# Reshaping a nanobody against a DUF1440 protein

Our target is a DUF1440 domain-containing protein from Hymenobacteraceae: MKTKLKKQKKKYKDRGQNSIWQALGSGLAGAVAVTLIHETARRFIPDAPRMDVLGMRAIAKGMYKLDEQPPEANELFNWSIIGDLVSNTLYYSIGANGQQPWVKGTLLGSLAGIGGVVLPGPMGLGEEPSGRTPQTKAMTIAWYLLGGLVTAATAQAISQTNRNHRMPEDWAM

Our starting nanobody, numbered sequentially along the chain, is: EVQLVESGGGVVQPGGSLRLSCVASRIFGDLYIIAWYRQTPGNQRDWLATILDEDFIVYADSVKGRFTVSRDNAKNTVYLQMNSLRPEDTALYYCRDISNNYWGQGTLVTVSS

The predicted pose of the binder on its target:
Amino acid sequence: MKTKLKKQKKKYKDRGQNSIWQALGSGLAGAVAVTLIHETARRFIPDAPRMDVLGMRAIAKGMYKLDEQPPEANELFNWSIIGDLVSNTLYYSIGANGQQPWVKGTLLGSLAGIGGVVLPGPMGLGEEPSGRTPQTKAMTIAWYLLGGLVTAATAQAISQTNRNHRMPEDWAM
Amino acid sequence: EVQLVESGGGVVQPGGSLRLSCVASRIFGDLYIIAWYRQTPGNQRDWLATILDEDFIVYADSVKGRFTVSRDNAKNTVYLQMNSLRPEDTALYYCRDISNNYWGQGTLVTVSS
């Protein structure tokens, strides 16, 4: 009796979960959203966040610490974009298993946005690219929150598809 | 061109020094990441150095020890200090904003007796 109930509870808990690949896909959707808004906004808004600057500095400092010469300037920018996409995909995917996606997406997005404002200074990357003005700080937080919300929406949609696919049962209620 | 302006080029004797300047004339925000290049006729532009932050500059091996890059944030200006100049350093020198791919028009440096 208790063992059957425990198996049944585990089965219901697992019905809504996304696979690791579906979670990564959800995280990628969020990462693309953040990248698109960031790259679009910096061309039209003078005080828009410059997370590309922080990314390039981080890559170059990391390579210098490993006694490697950083790439030439064109390659450095391209590596910063790729690095941002990969890291944001992995980060947002943490909350993309389909359970409580809006809570997790909001939390991860808010933490990333706040971290993007407050961490660059202590890390030696400079405070101005993500926090030059109050508007810049607000946009930094908003961009990363958008990524978390897009991840959440994607994870929820996939989770609903998983439940529908697994449940062609006729309850005839 | 309109967005970045190089200045400070000229004629100098071998072993001499010059300081080039790069300033934004009419574009968004600060000069965050600036690279210096040079070009001789018929050749591709050669990368010289990139300033990533006030205290973080990367140099090409060909100019390491002779060229120094610095920034004056109050003037939103990046400098290239060129020392121990050789005739081979004669070229048109450019600055470039990496993230936006803006180039200046260049400033000519001639090292000659």

All the structures and effects on binding here come from computer modelling, and none has been measured.

## The aromatic residues of CDR1

We begin with two swaps together, F28M and Y32F. The binder's Phe28 rests on target Pro46, while its Tyr32 lies against target Arg50, Val53 and Pro129. The variant comes out about level in the prediction, so the parent sequence, meaning our best design so far, stays as it is.

Met28 only grazes target Pro46, and Phe32 keeps Arg50 and Val53 but gives up Pro129. These proline contacts may matter little, although one swap could be masking the other.

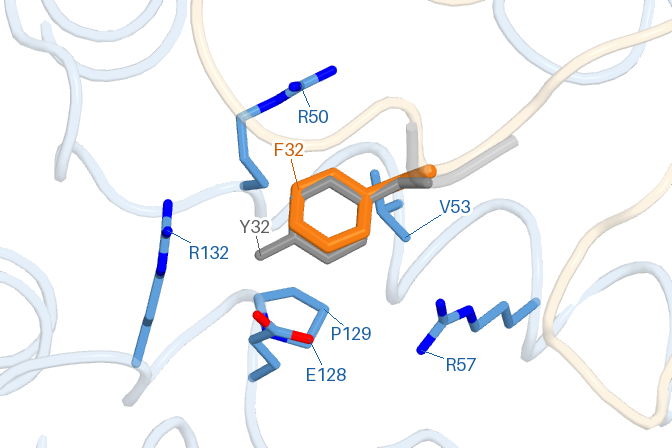
The Y32F swap, with the old side chain in gray, the new one in orange, and target residues including Arg50, Val53 and Pro129 in blue. These views use one predicted model apiece and draw its polar contacts as dashes; the description keeps to bonds found in a majority of the models.

## The flank of CDR2 and the CDR3 loop

Next comes I57M, in CDR2, where the binder's Ile57 just brushes target Tyr64. Predicted binding is essentially unchanged, and we keep the parent sequence. Met57 finds no lasting contact with the target, but there was probably little to lose.

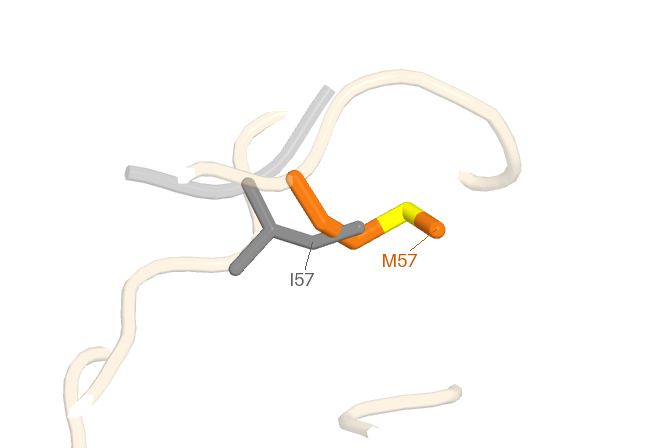
The I57M swap, with no target residue near enough to draw.

Two positions along, Y59F removes the hydroxyl from the binder's Tyr59, which scarcely reaches target Gln69. The prediction is roughly a tie, and the swap is dropped. Phe59 makes a backbone hydrogen bond to Gln69, a kind of contact that has no need of the hydroxyl.

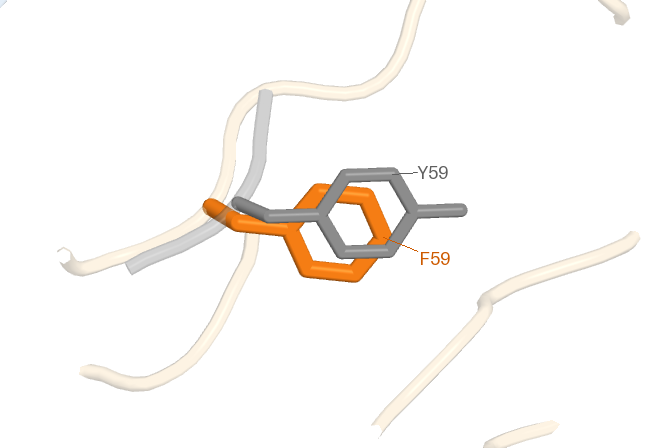
The Y59F swap, with no target residue in drawing range.

Now we cross to CDR3 for S99F. The binder's Ser99 hydrogen bonds to target Arg50 and Asp52, makes a backbone hydrogen bond to Arg42, and sits against Phe77. This swap is predicted to impair binding, so we leave it behind.

Phe99 presses on target Arg50, Asp52, Val53 and Met56 without those hydrogen bonds, and the whole nanobody shifts. Its Tyr32 and Ile33 pick up target Arg57, and Tyr32 also meets Glu128, but Phe28, Ile33 and Trp47 come away from target Pro46, Val53 and Glu72, respectively. A large ring seems to fit this polar spot poorly.

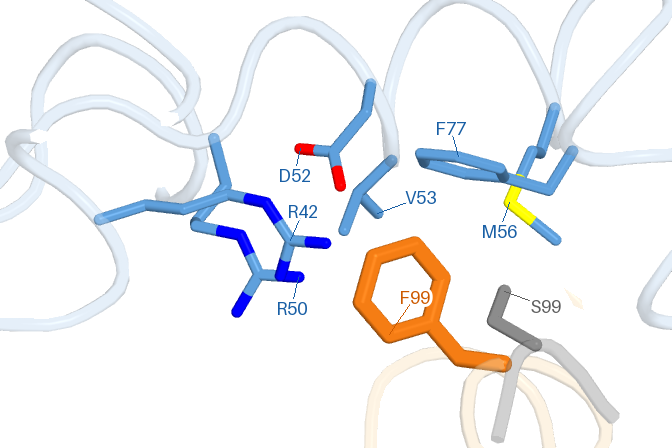
The S99F swap among target Arg42, Arg50, Asp52, Val53, Met56 and Phe77, with the old binder laid onto the new pose.

Back in CDR2, Y59N puts a small amide in place of the tyrosine that skims target Gln69. The variant comes out neither clearly ahead nor behind in the prediction, and the parent sequence stands. Asn59 makes the same backbone hydrogen bond to Gln69 as Phe59, which suggests that the side chain here is of little consequence.

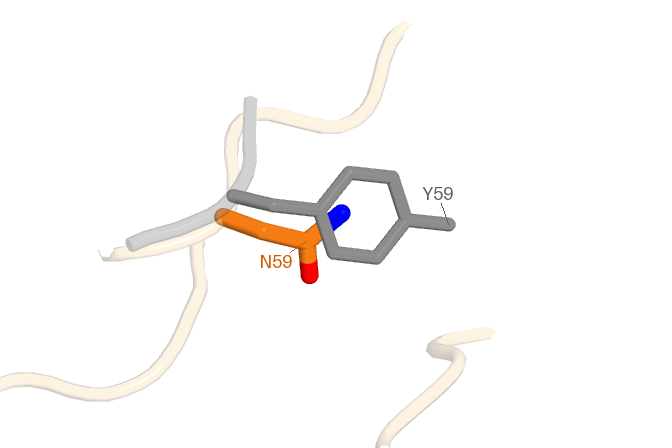
The Y59N swap, with no target residue close enough to appear.

## The loops around target Met56 and Arg57

Consider L52N. The binder's Leu52, in CDR2, nestles against Met56 and Ala60 on a target helix and makes a backbone hydrogen bond to Arg57. The variant comes out far behind in the prediction and is discarded.

The model cannot place this nanobody reliably, so we have no new contacts to read. Asparagine is close to leucine in size, and the likely trouble is burying a polar amide against a nonpolar surface.

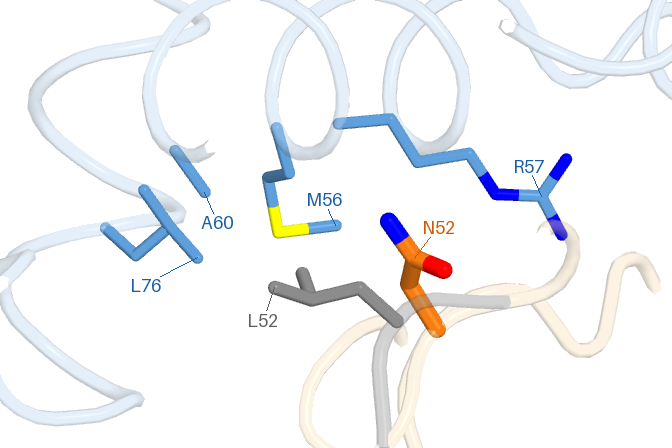
The L52N variant laid onto the parent's pose, beside target Met56, Arg57, Ala60 and Leu76.

The next variant combines Y32I and L52K, changing both the ring that lies on target Arg50, Val53 and Pro129 and the leucine that covers Met56 and Ala60. Together they are predicted to impair binding severely, and neither is kept.

Again there is no trustworthy pose. Lysine would bring a positive charge to a nonpolar patch beside target Arg57, which makes it a natural suspect, but losing the binder's Tyr32 could contribute too.

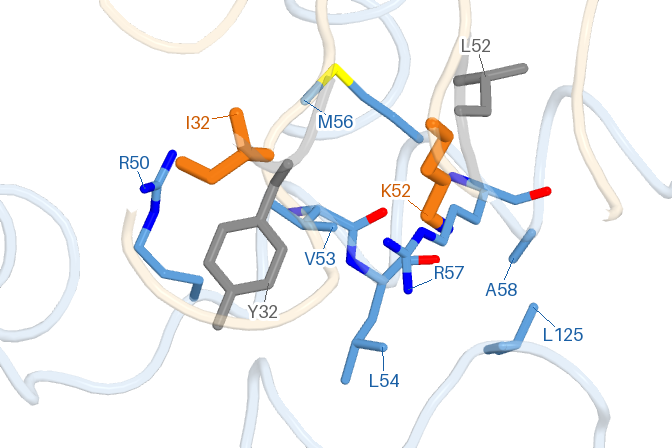
The Y32I and L52K variant laid onto the parent's pose, with target residues including Arg50, Val53, Met56 and Arg57.

What about F28M with S99F? In the parent sequence, Phe28 leans on target Pro46, and Ser99 bonds to target Arg42, Arg50 and Asp52 while touching Phe77. The prediction puts this pair far behind, so the parent sequence holds.

No dependable arrangement of the complex emerges. S99F is already unfavorable alone, and perhaps loosening CDR1 makes it harder to absorb, but we have no contacts to confirm that.

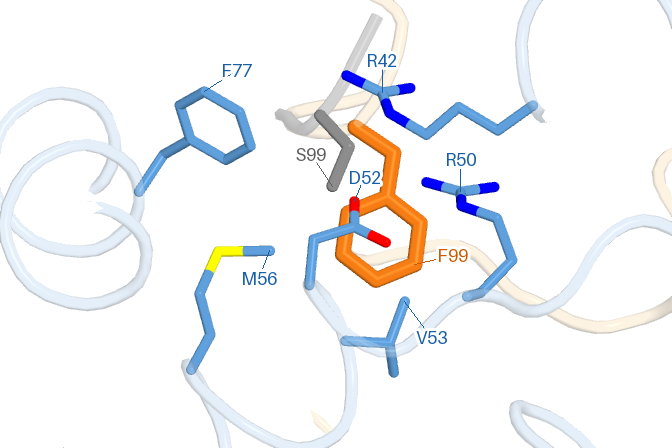
The S99F swap in the paired variant, laid onto the parent's pose near target Arg42, Arg50, Asp52 and Phe77.

With I57F, we return to the CDR2 isoleucine that lightly touches target Tyr64. This swap is predicted to improve binding, and it becomes part of the parent sequence.

Phe57 itself still only brushes Tyr64, so its own contacts do not explain the gain. Elsewhere, the binder's Thr50, Leu52 and Phe56 settle against target Ala73, Leu76 and Arg57, respectively, while Ser99 leaves target Phe77. The ring may help indirectly, by adjusting how CDR2 sits in a way that flexible methionine does not.

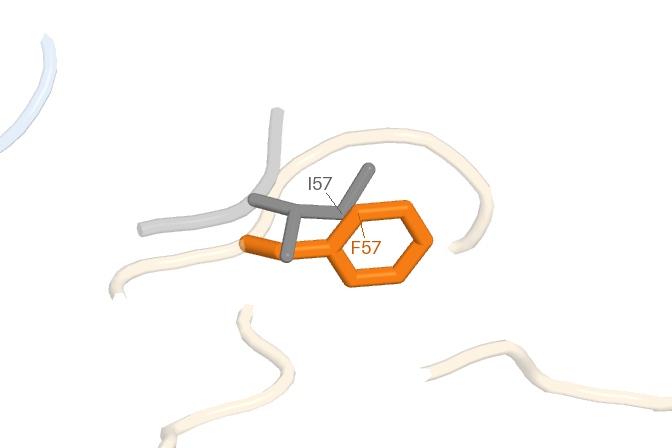
The I57F swap, with no target residue near enough to show.

On this new parent sequence we try S99Y, where the serine still hydrogen bonds to target Arg42, Arg50 and Asp52. Predicted binding is greatly impaired, and the serine stays.

Tyr99 touches target Arg42, Arg50, Asp52, Val53, Met56 and Phe77, yet the hydrogen bonds are gone despite its hydroxyl. Notice that touching more of the target need not help. Both aromatic swaps suggest that this site suits a small polar residue.

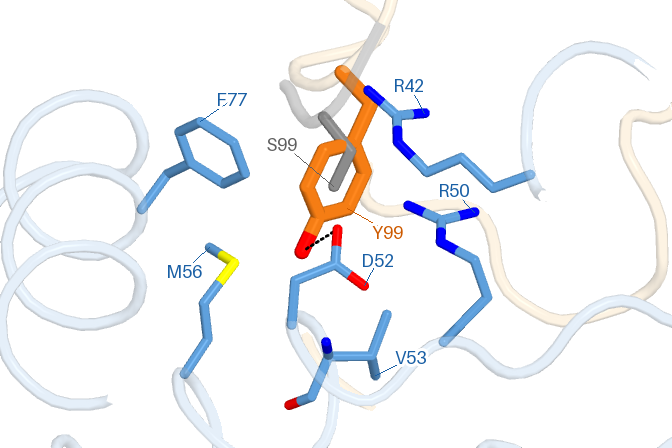
The S99Y swap among target Arg42, Arg50, Asp52, Val53, Met56 and Phe77.

## From CDR1 across the CDR2 face

Now take F28L, in CDR1. At this stage the binder's Phe28 rests on target Ile45 and Pro46. The prediction hardly moves, and we retain phenylalanine. Leu28 has no persistent contact with the target, so this patch appears to contribute little, in keeping with our first variant.

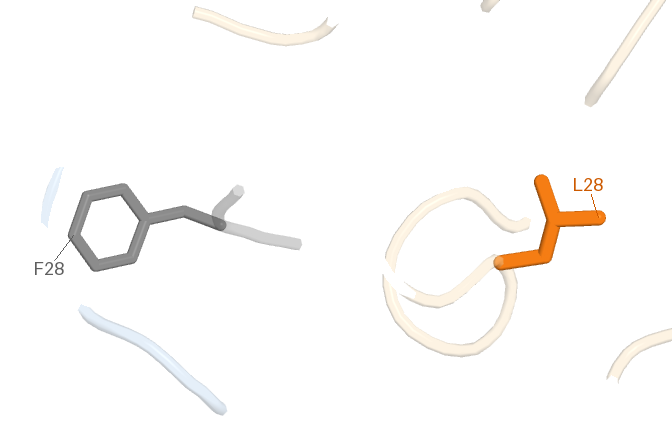
The F28L swap, with the old binder laid onto the new pose and no target residue close enough to draw.

In CDR2, V58F enlarges a valine that sits against target Tyr64 and Pro70. This one comes out behind in the prediction and is set aside.

Phe58 keeps Pro70 but loses Tyr64. The binder's Thr50, Leu52 and Asp53 also lose their packing against target Ala73, Leu76 and Arg57. Asp53 gains a salt bridge to target Lys61, while the binder's Asp30 comes near the like charge of target Glu128. The extra bulk probably unseats the neighboring residues of CDR2.

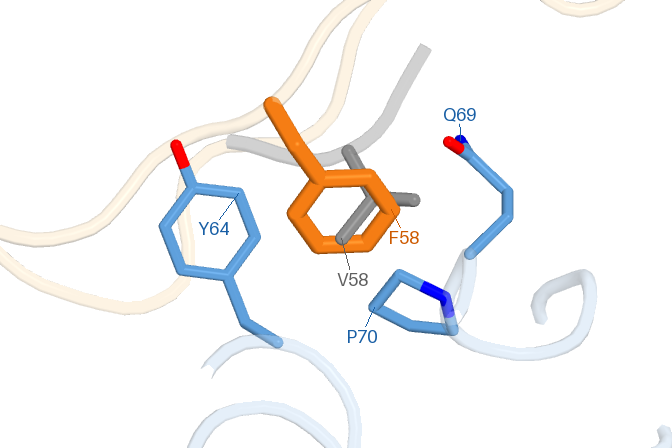
The V58F swap beside target Tyr64, Gln69 and Pro70.

Next, L52V shortens the leucine that now touches target Met56 and Leu76 and makes a backbone hydrogen bond to Arg57. The variant is predicted to bind about as well as the parent sequence, which keeps its leucine.

Val52 preserves the hydrogen bond and lies against target Arg57 and Ala60 instead. The binder's Asp53 gains packing and a salt bridge with target Lys61, while Thr50, Phe56 and Val58 lose touch with target Ala73, Arg57 and Tyr64. In this setting, the gains and losses seem to balance.

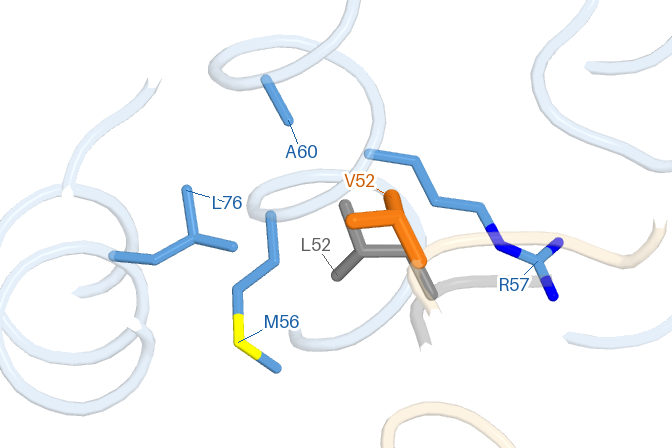
The L52V swap with target Met56, Arg57, Ala60 and Leu76.

## CDR1 and its neighbors

We turn to D30P. The binder's Asp30 forms a salt bridge with target Arg132 in the starting design, but in the current parent sequence it hardly reaches that residue. The variant comes out ahead in the prediction, and we carry it forward.

Pro30 lies against Arg132. The binder's Phe28 gains target Arg43, and Tyr32 both touches target Glu128 and hydrogen bonds to its backbone, although Ser99 loses its bond to target Asp52. Proline may steady the loop, and removing a negative charge near Glu128 may help as well.

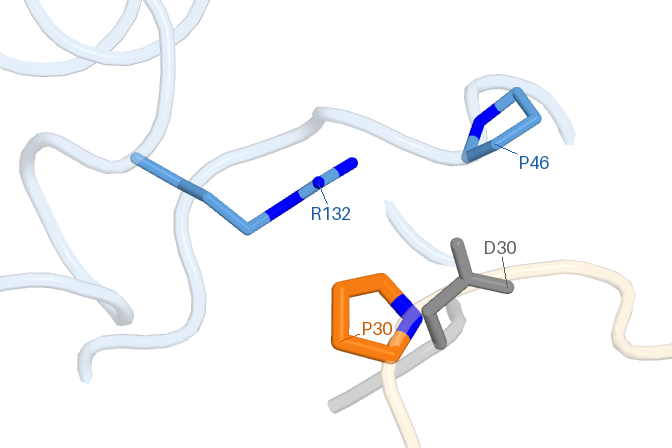
The D30P swap with target Pro46 and Arg132.

Further along CDR1, I33V and A35I arrive together. The binder's Ile33 touches target Val53 and Met56, while Ala35 makes only glancing contact with target Ala73. The pair is predicted to improve binding, and both swaps join the parent sequence.

Val33 keeps Val53 but releases Met56, and Ile35 now sits against Ala73. The binder loses the hydrogen bond from Tyr37 to target Glu72 and the backbone bond from Ser99 to target Arg42. Filling the space beside Ala73 may outweigh those losses, but we cannot credit either swap alone.

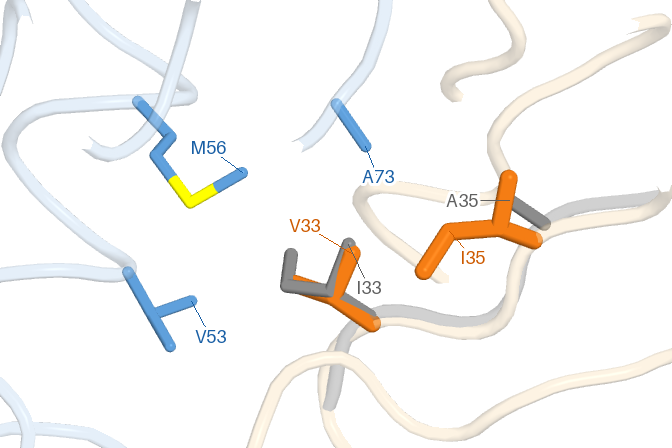
The I33V and A35I swaps with target Val53, Met56 and Ala73.

On this background we try L52V again, with the leucine still against target Met56 and Leu76 and still bonded to Arg57. The variant comes out far behind in the prediction, so leucine remains.

Val52 keeps the backbone bond but packs only against Arg57. The binder's Asp53 again gains a salt bridge to target Lys61, while Trp47 and Phe56 lose target Pro71 and Arg57. Why would the same swap now cost so much? One plausible reason is that the binder's Ile33 could previously cover target Met56, whereas valines at both 33 and 52 fall short of it. The parent sequence has also acquired D30P and A35I, so this remains an inference.

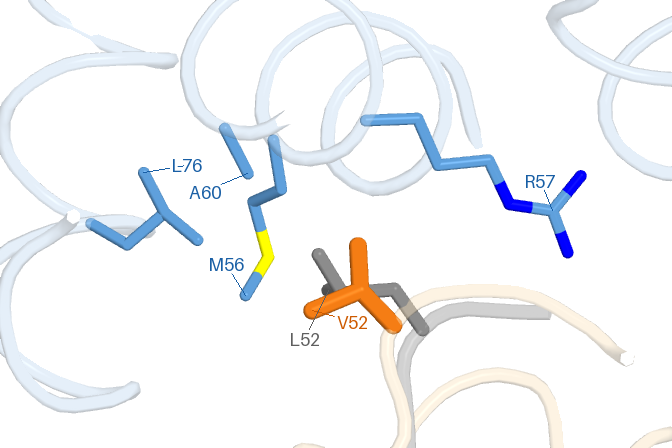
The L52V swap on the updated parent sequence, with target Met56, Arg57, Ala60 and Leu76.

## The whole interface

The best design carries D30P, I33V, A35I and I57F, and it comes out far ahead of the start in the prediction, with a confidently modelled interface.

Its sequence is: EVQLVESGGGVVQPGGSLRLSCVASRIFGPLYVIIWYRQTPGNQRDWLATILDEDFFVYADSVKGRFTVSRDNAKNTVYLQMNSLRPEDTALYYCRDISNNYWGQGTLVTVSS

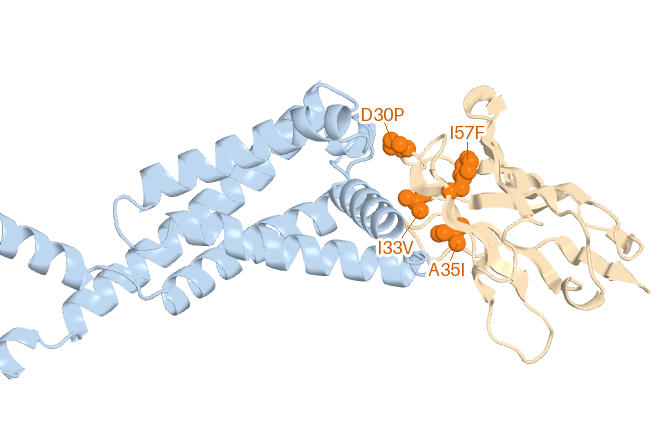
The final complex, with the target in pale blue, the binder in pale orange, and side chains that differ from the start as orange spheres.

So what does this target want? The predictions favor a nonpolar side chain at binder position 52, with leucine reaching target Met56 and Leu76. Around it, they favor a compact valine at 58 and phenylalanine at 57, though that ring seems to act indirectly. The binder's Asp53 pairs with target Arg57, and Phe56 lies along the same helix, but neither is tested by a swap.

In CDR1, the predictions favor proline over aspartate at 30, and Val33 together with Ile35, while Tyr32 spans target Arg50, Val53, Glu128 and Pro129. In CDR3, they favor a small, polar serine at 99, facing target Arg50. Binder positions 28 and 59 look more forgiving.

The predictions argue against a polar or probably a charged residue at 52, and against aromatic bulk at 58 or 99. They also warn against shortening Leu52 once its neighbors have changed, because a swap that looks harmless in one parent sequence can be costly in another.